# Mutations at the interface of a minibinder and a ThuA-like domain

A loop histidine marked the binding site on the target, a ThuA-like domain-containing protein. It lay just beyond the end of an exposed β-strand, beside a largely hydrophobic helical surface. All structures described here were computer models, and every binding outcome was predicted from them rather than measured.

Target sequence: MIGGFYLYDTKSEDYQIKIVNKNNVVTKEQNDFIIHSEKYFLQSDPTNDVLAFGNFSGIDMPIAWTRNYGQGRVFYTALAHTVEELFSEESLEMILNGIDWCAEKII

Starting sequence of the 66-residue binder: HRLRQRIARRRVRRVLRELRGVPPNVIVSVEIEFDDDPDNPTATVSVDLRDDDGNIHRIIRTVPLQ

Backbone model:
């Protein structure tokens, strides 16, 4: 279970990604950045450890999180919506750090 | 343990790179789920894609972490 629920999305535009939860290893060294991408609207489970919000004209939408599920760990993002966006510097950094977080807990 | 992180980064990144080989769709989300089985640790990458008709398709790939 990914801990969230996709509702809908709107056209691409510029918006700020706000990095939160600097105590989490995924985001502790990452800064806020601007992305040009579709705006995704989600419902995030309150038990998720939210890592980032998309600021849609002053409304903060959770768009990346970690959670534990059973004996597994989950990293989820709706940050990037094309293959090119997925491999942009900031998106890829967050994804790779999320992988590190998940793999660290396997011990 | 850093070895498992390096394996996971490499193998998951390769899965994500393979998305260039599928029809051009809009990525909805990327989920990475780690299975903590001490005999067979794995990462499962799930990518939801939306096609031109609005239908959601899921690509799922599981890679070993050892």
């Amino acid at each position: 279970m990914i801990g969230g629920f996709y509702l809908y999305d709107t056209k691409s535009e510029d918006y700020q990604i706000k990095i939160v939860n600097k105590n989490n290893v995924v985001t502790k060294e990452q800064n806020d950045f601007i992305i040009h991408s579709e705006k995704y609207f989600l419902q995030s489970d309150p038990t998720n450890d939210v890592l980032a919000f998309g600021n849609f004209s002053g409304i903060d939408m959770p768009i990346a999180w970690t959670r534990n599920y059973g004996q597994g760990r989950v990293f989820y993002t709706a940050l990037a919506h094309t293959v090119e966006e997925l491999f942009s510097e900031e998106s890829l950094e967050m994804i790779l750090n999320g992988i590190d977080w998940c793999a660290e807990k396997i011990i | 343990h850093r070895l498992r992180q390096r394996i996971a980064r490499r193998r998951v990144r390769r899965v994500l790179r393979e998305l260039r080989g599928v029809p051009p769709n809009v990525i909805v989300s990327v989920e990475i789920e780690f299975d903590d089985d001490p005999d067979n640790p794995t990462a499962t990458v799930s990518v939801d894609l939306r096609d031109d008709d609005g239908n959601i398709h899921r690509i799922i790939r599981t890679v070993p972490l050892q």

Binder Ile27 hydrogen-bonded through its backbone to that histidine, His81. In the binder's first strand, Val30, Ile32 and Phe34 paired with the backbone of target Thr77, Phe75 and Arg73, while its first helix lay across target Leu86, Phe87, Leu96, Ile99 and Asp100. Each variant was compared with the parent sequence, meaning the best design at that point.

## 1. Phe34Tyr

Phe34Tyr was predicted to bind worse than the parent sequence. The tyrosine kept the backbone bond to target Arg73 and the packing against Cys102 and Ala103, but lost contact with Ile99 and Ile106. Its added hydroxyl probably suited this nonpolar patch poorly.

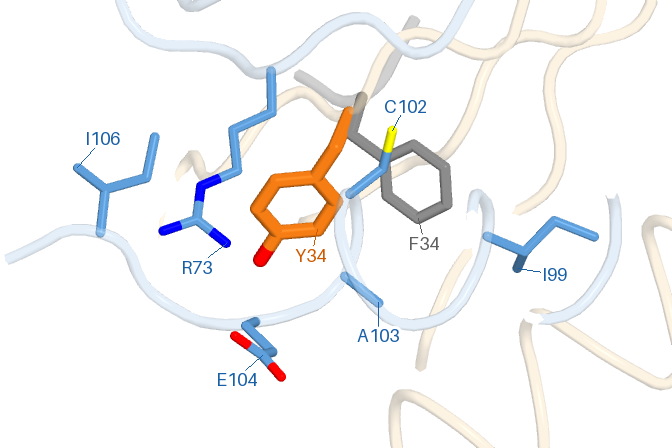
Phe34Tyr, with the old side chain in gray, the new one in orange and target residues, including Arg73, Ile99, Cys102, Ala103 and Ile106, in blue. The close-ups each come from a single predicted structure, whose polar contacts are dashed; a bond that most other predictions lack is treated as absent in the text.

## 2. Arg20Pro/Val30Phe

Arg20Pro/Val30Phe was far inferior by the score. Binder loop residue Arg20 had rested on target Val83, and Val30 had paired with Thr77, but the variant could not be placed reliably. Proline restricts the backbone and phenylalanine needs much more room than valine, so either could have disrupted the fit.

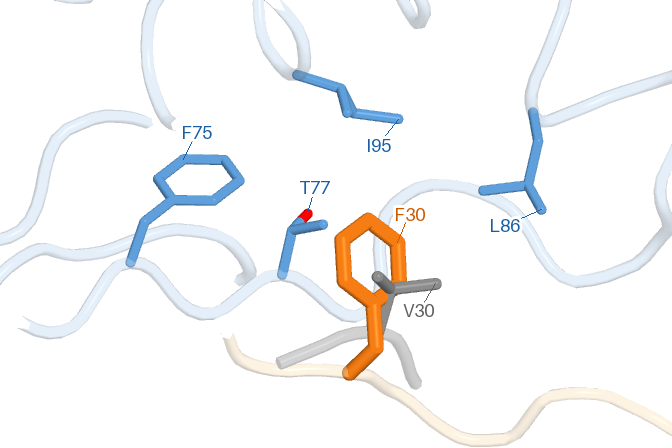
Val30Phe beside target Phe75, Thr77, Leu86 and Ile95.

## 3. Ala8Leu/Leu19Ile

Ala8Leu/Leu19Ile, both in the binder helix, was predicted to bind much worse. Ala8 had grazed target Ile99 and Ala103, whereas Leu8 packed against Ile99. Ile19 lost the leucine's faint contact with target Val83 and Leu86. Binder Gln5 also lost its hydrogen bond to target Asp100, suggesting a shifted helix, although neither mutation could be singled out from this pair.

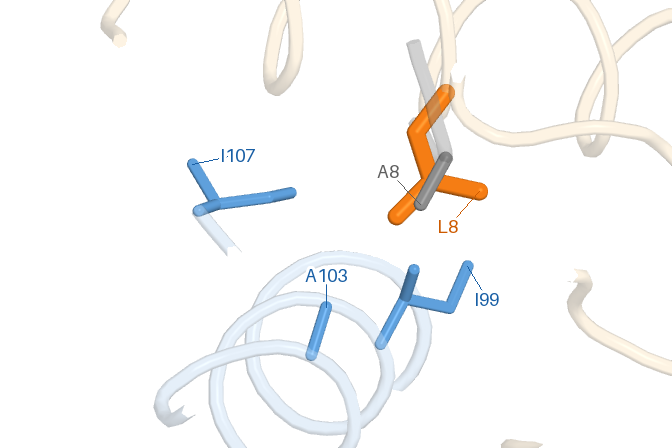
Ala8Leu with target Ile99, Ala103 and Ile107.

## 4. Glu33Asp

Glu33Asp left predicted binding about the same and was not carried forward. Both acidic side chains lay against target Val74, so this strand position apparently tolerated the shorter one.

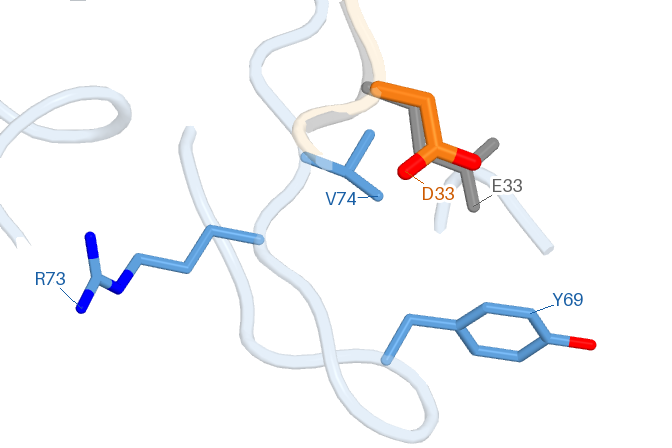
Glu33Asp near target Tyr69, Arg73 and Val74.

## 5. Ala8Leu

On its own, Ala8Leu was inferior by the score. The leucine again made fuller contact with target Ile99, but target Asp100 lost its hydrogen bond from binder Gln5 and its packing with Arg9. The extra bulk may have wedged the helix away. The larger decline in variant 3 implied that Leu19Ile had added a cost there.

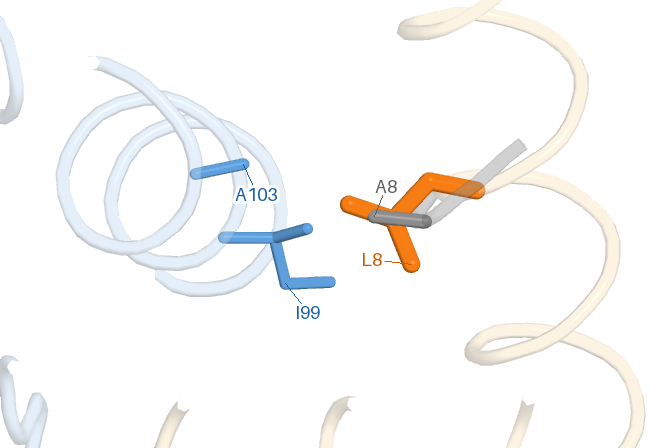
Ala8Leu facing target Ile99 and Ala103.

## 6. Arg50Tyr

Arg50Tyr scored about level with the parent sequence, which was retained. From the binder's second strand, Arg50 had formed salt bridges with target Asp9 and Glu38 and a hydrogen bond with Tyr40. The tyrosine instead leaned on target Tyr6. The polar contacts may have offered little net benefit, as often happens where water competes for them.

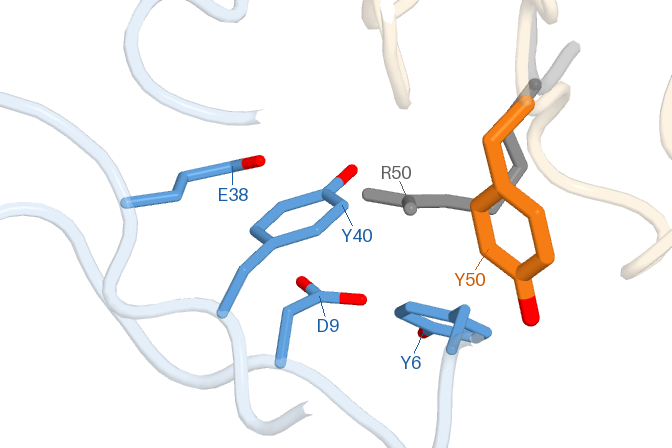
Arg50Tyr among target Tyr6, Asp9, Glu38 and Tyr40.

## 7. Val30Asn/Phe34Tyr

With Val30Asn/Phe34Tyr, the design was predicted to bind far worse. The original residues had bonded to the backbone of target Thr77 and Arg73, whereas the variant had no dependable binding position. Both mutations added polarity to the pairing strand. Since Phe34Tyr alone had cost less, the asparagine probably contributed.

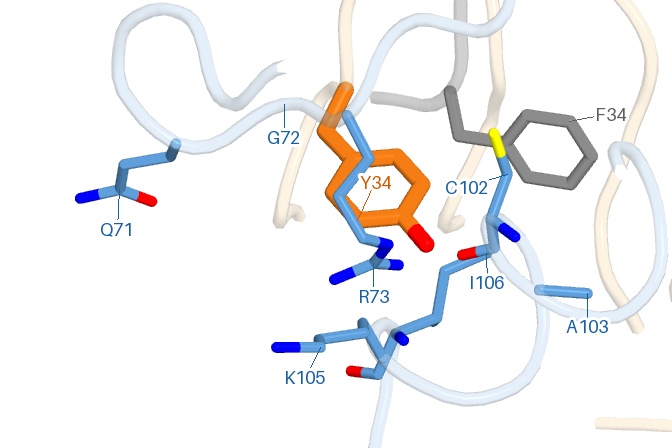
Phe34Tyr, with the variant laid onto the parent sequence's pose, near target Arg73, Cys102, Ala103 and Ile106.

## 8. Gln5Lys

Gln5Lys made little difference to the score and was not kept. In the binder helix, Gln5 had hydrogen-bonded to the backbone of target Asp100 and touched Ala103. Lysine gave up both interactions but lay along Asp100 and Glu104, whose negative charges may have compensated.

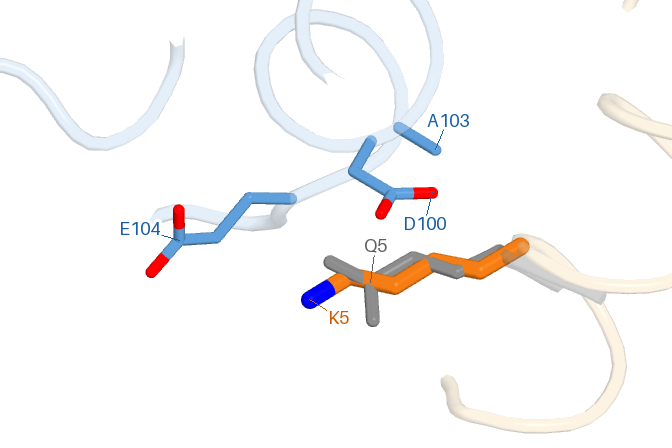
Gln5Lys beside target Asp100, Ala103 and Glu104.

## 9. Arg9Asn/Pro41Lys

Arg9Asn/Pro41Lys proved greatly inferior by the score. Binder Arg9 had packed against target Leu96 and formed a salt bridge with Asp100, while loop residue Pro41 had only brushed Ile106. No convincing complex emerged for the variant. Losing the arginine's charge and reach was a plausible cause, but so was loosening the loop.

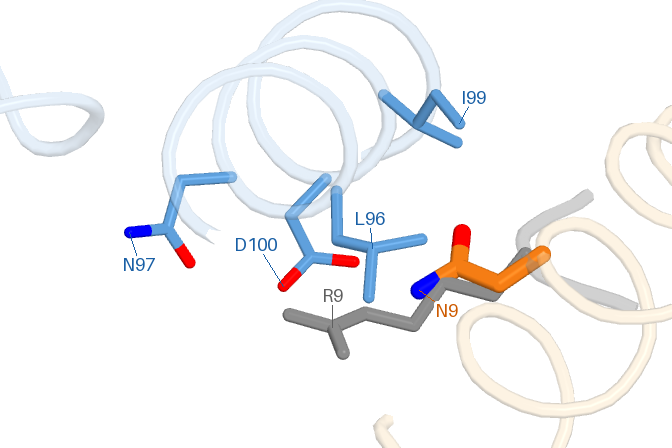
Arg9Asn, with the variant superimposed on the parent sequence's pose, near target Leu96, Asn97, Ile99 and Asp100.

## 10. Arg17Leu/Arg50Ser

Arg17Leu/Arg50Ser was predicted to bind about as well as the parent sequence and did not replace it. In the binder helix, Leu17 settled against target Phe87, which the arginine had scarcely reached. Ser50 lost the links to target Asp9, Glu38 and Tyr40. Either both effects were small, or a hydrophobic gain offset a polar loss.

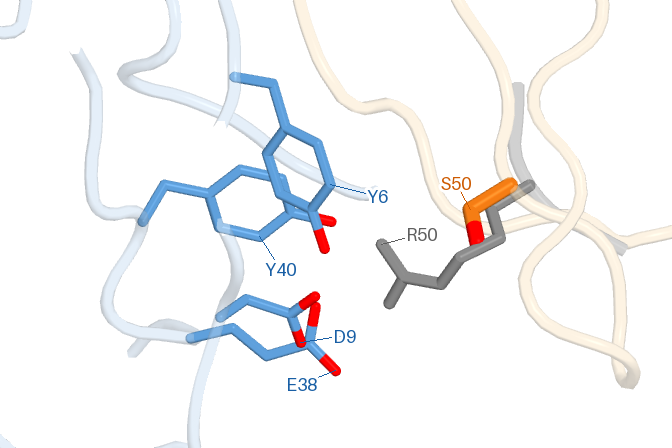
Arg50Ser with target Tyr6, Asp9, Glu38 and Tyr40.

## 11. Arg4Phe/Arg9Tyr

Predicted binding was far worse for Arg4Phe/Arg9Tyr. Binder Arg4 had touched target Ile106, and Arg9 had paired with Asp100. With aromatic rings at both helix positions, the binder's placement became uncertain. Loss of the salt bridge offered an explanation shared with variant 9, though neither variant isolated it.

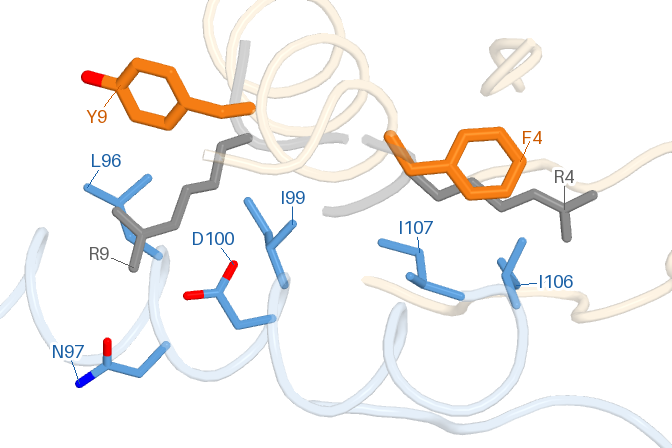
Arg4Phe and Arg9Tyr with target Leu96, Ile99, Asp100, Ile106 and Ile107.

## 12. Glu31Leu

Glu31Leu was predicted to bind better and became the parent sequence. On the binder's pairing strand, the glutamate had lain against target Ile2, Val74 and Tyr76. Leucine kept those contacts and added Met1, while binder Ile32 gained packing against target Phe75. A nonpolar side chain probably covered this hydrophobic patch without the cost of partly burying a charge.

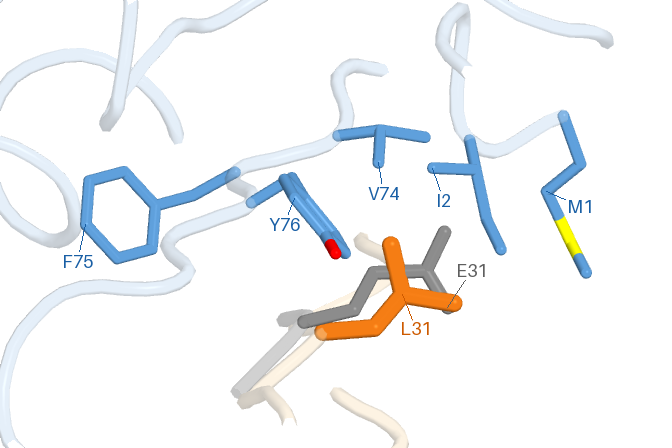
Glu31Leu against target Met1, Ile2, Val74, Phe75 and Tyr76.

## 13. Val30Asn

By the score, Val30Asn was far inferior to the new parent sequence. Valine had paired with the backbone of target Thr77, and this mutation alone left no trustworthy model of the complex. Asparagine has the same backbone bonding groups, so its polar side chain and weaker preference for strands were the likelier causes.

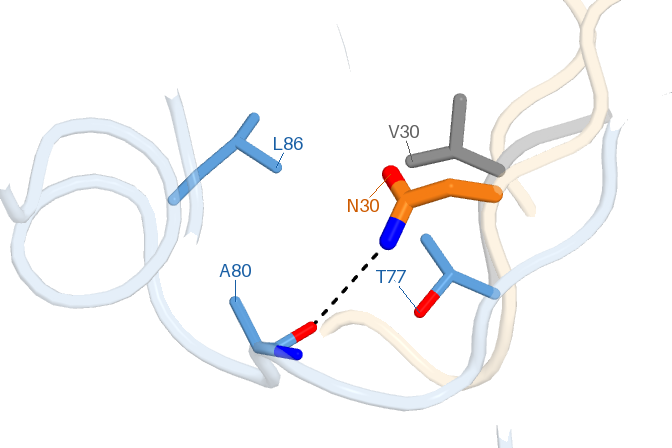
Val30Asn near target Thr77, Ala80 and Leu86.

## 14. Arg13Met/Ser29Asp

Arg13Met/Ser29Asp was superior by the score, and both mutations were carried forward. In the binder helix, Arg13 had made only glancing contact with target Phe87 and Leu92, whereas methionine packed against both and against Leu96. On the strand, Asp29 kept the serine's contact with target Tyr76, added a hydrogen bond to it and reached Ala78. Better hydrophobic coverage, the new bond or both could have produced the gain.

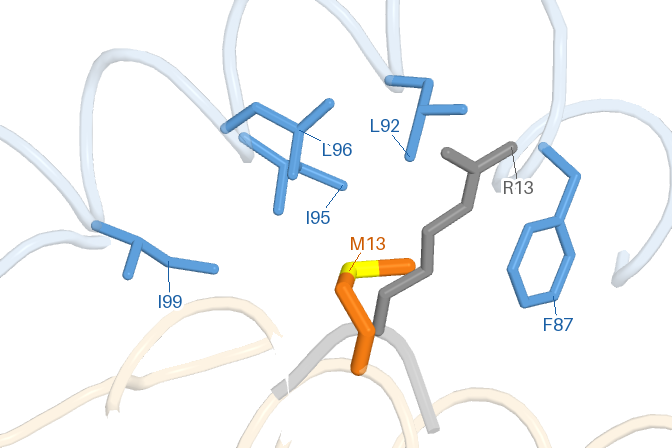
Arg13Met among target Phe87, Leu92, Ile95, Leu96 and Ile99.

## 15. Arg9Ala/Arg20Trp

Arg9Ala/Arg20Trp was predicted to bind much worse. No reliable arrangement was found, so its contacts were unknown. Alanine could not have reproduced the salt bridge from binder Arg9 to target Asp100, and tryptophan added a bulky ring where Arg20 had skimmed target Val83 and Phe87. Suspicion again fell on the loss of Arg9, with the second mutation preventing a firm conclusion.

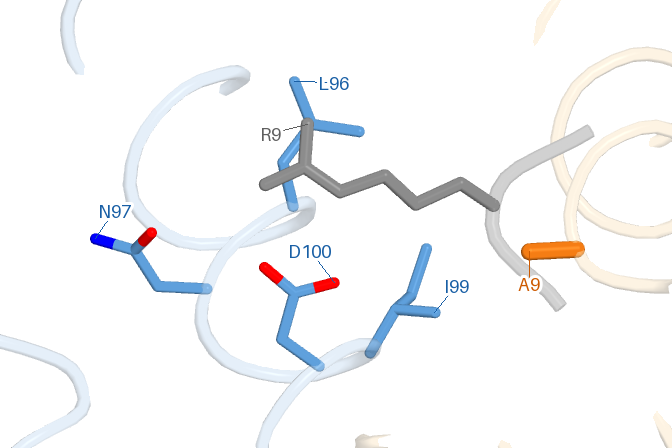
Arg9Ala, with the variant overlaid on the parent sequence's pose, beside target Leu96, Asn97, Ile99 and Asp100.

## 16. Val26Arg/Leu31Ile

Better binding was predicted for Val26Arg/Leu31Ile, which became the parent sequence. In the binder loop, Arg26 kept the backbone bond to target His81, and Ile31 touched target Ile2 and Tyr76 as leucine had. Elsewhere, binder Arg50 and Ile56 gained contacts with target Tyr6, while Arg50 lost its salt bridge to Glu38. The unchanged contacts at the mutated positions did not explain the improvement.

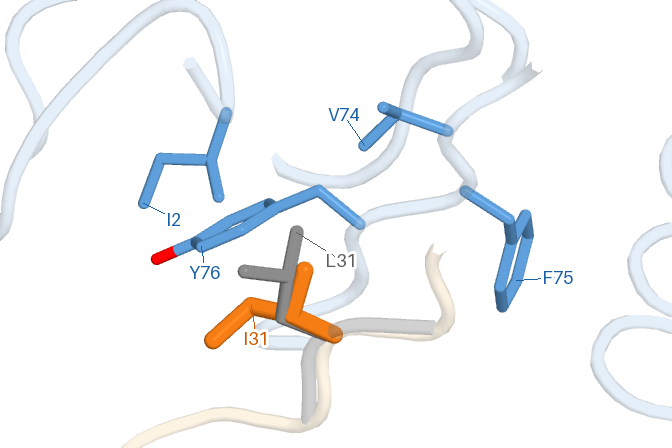
Leu31Ile against target Ile2, Val74, Phe75 and Tyr76.

## 17. Ala8Thr/Arg50Met

Ala8Thr/Arg50Met scored far below the parent sequence. Thr8 pressed more fully than alanine on target Ile99 and Ala103, and Met50 traded polar bonds to target Tyr6, Asp9 and Tyr40 for packing against Tyr6. Binder Asn25 and Arg26 also lost their backbone bonds to target His81. Earlier variants pointed toward crowding at position 8, although Arg50 may have mattered more in this parent sequence.

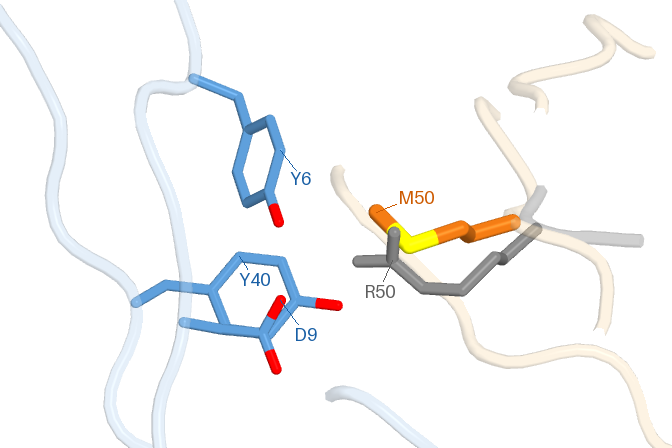
Arg50Met near target Tyr6, Asp9 and Tyr40.

## 18. Arg9Ser/Ile56Thr

Arg9Ser/Ile56Thr was predicted to bind far worse. Ser9 replaced the salt bridge to target Asp100 with a hydrogen bond and no longer reached Leu96. In the binder's third strand, Thr56 lost the isoleucine's contact with target Tyr6. The backbone bonds from binder Asn25 and Arg26 to target His81 also disappeared, suggesting a wider disturbance that either mutation might have started.

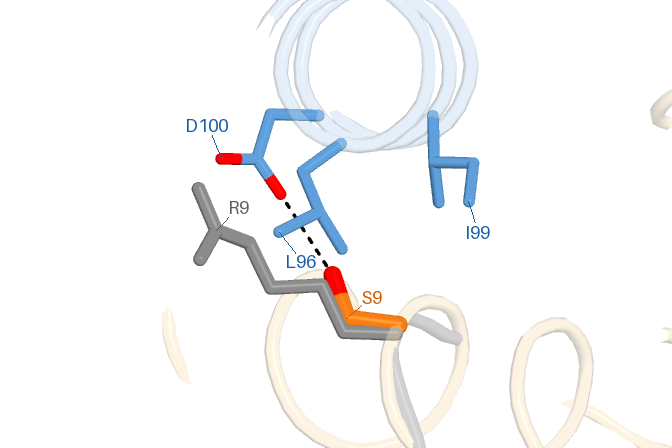
Arg9Ser beside target Leu96, Ile99 and Asp100.

## The final design and the preferences of the site

Variant 16 was the best design overall. It differed from the start by Arg13Met/Val26Arg/Ser29Asp/Glu31Ile and was predicted to bind far better, with a confidently modeled interface.

Final sequence: HRLRQRIARRRVMRVLRELRGVPPNRIVDVIIEFDDDPDNPTATVSVDLRDDDGNIHRIIRTVPLQ

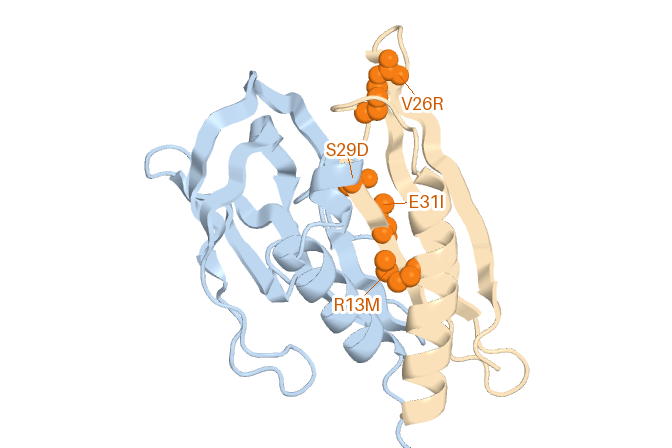
The whole final complex, with the target in pale blue, the binder in pale orange and the side chains that differ from the start as orange spheres.

The predictions favored a binder that paired with the target's exposed strand through nonpolar Val30, Ile32 and Phe34, and held target His81 through the backbone of residues 25 to 28. Binder position 31 was best served by an aliphatic side chain over target Ile2 and Tyr76, and leucine there gave the only gain traced to a single mutation. Methionine at 13, facing target Phe87, Leu92 and Leu96, was favored together with aspartate at 29, bonded to target Tyr76. Arginine at 26 and isoleucine at 31 were likewise favored as a pair.

Along the binder helix, the predictions favored a small alanine at 8 and an arginine at 9 that reached target Asp100. Every variant lacking Arg9 fared far worse, although each carried a second mutation. Binder positions 5, 33 and 50 tolerated some substitutions in the starting design. The changes to avoid, by these predictions, were added polarity at 30 or 34, added bulk at 8 and, less certainly, a large ring at 30 or loss of the long, positive side chain at 9.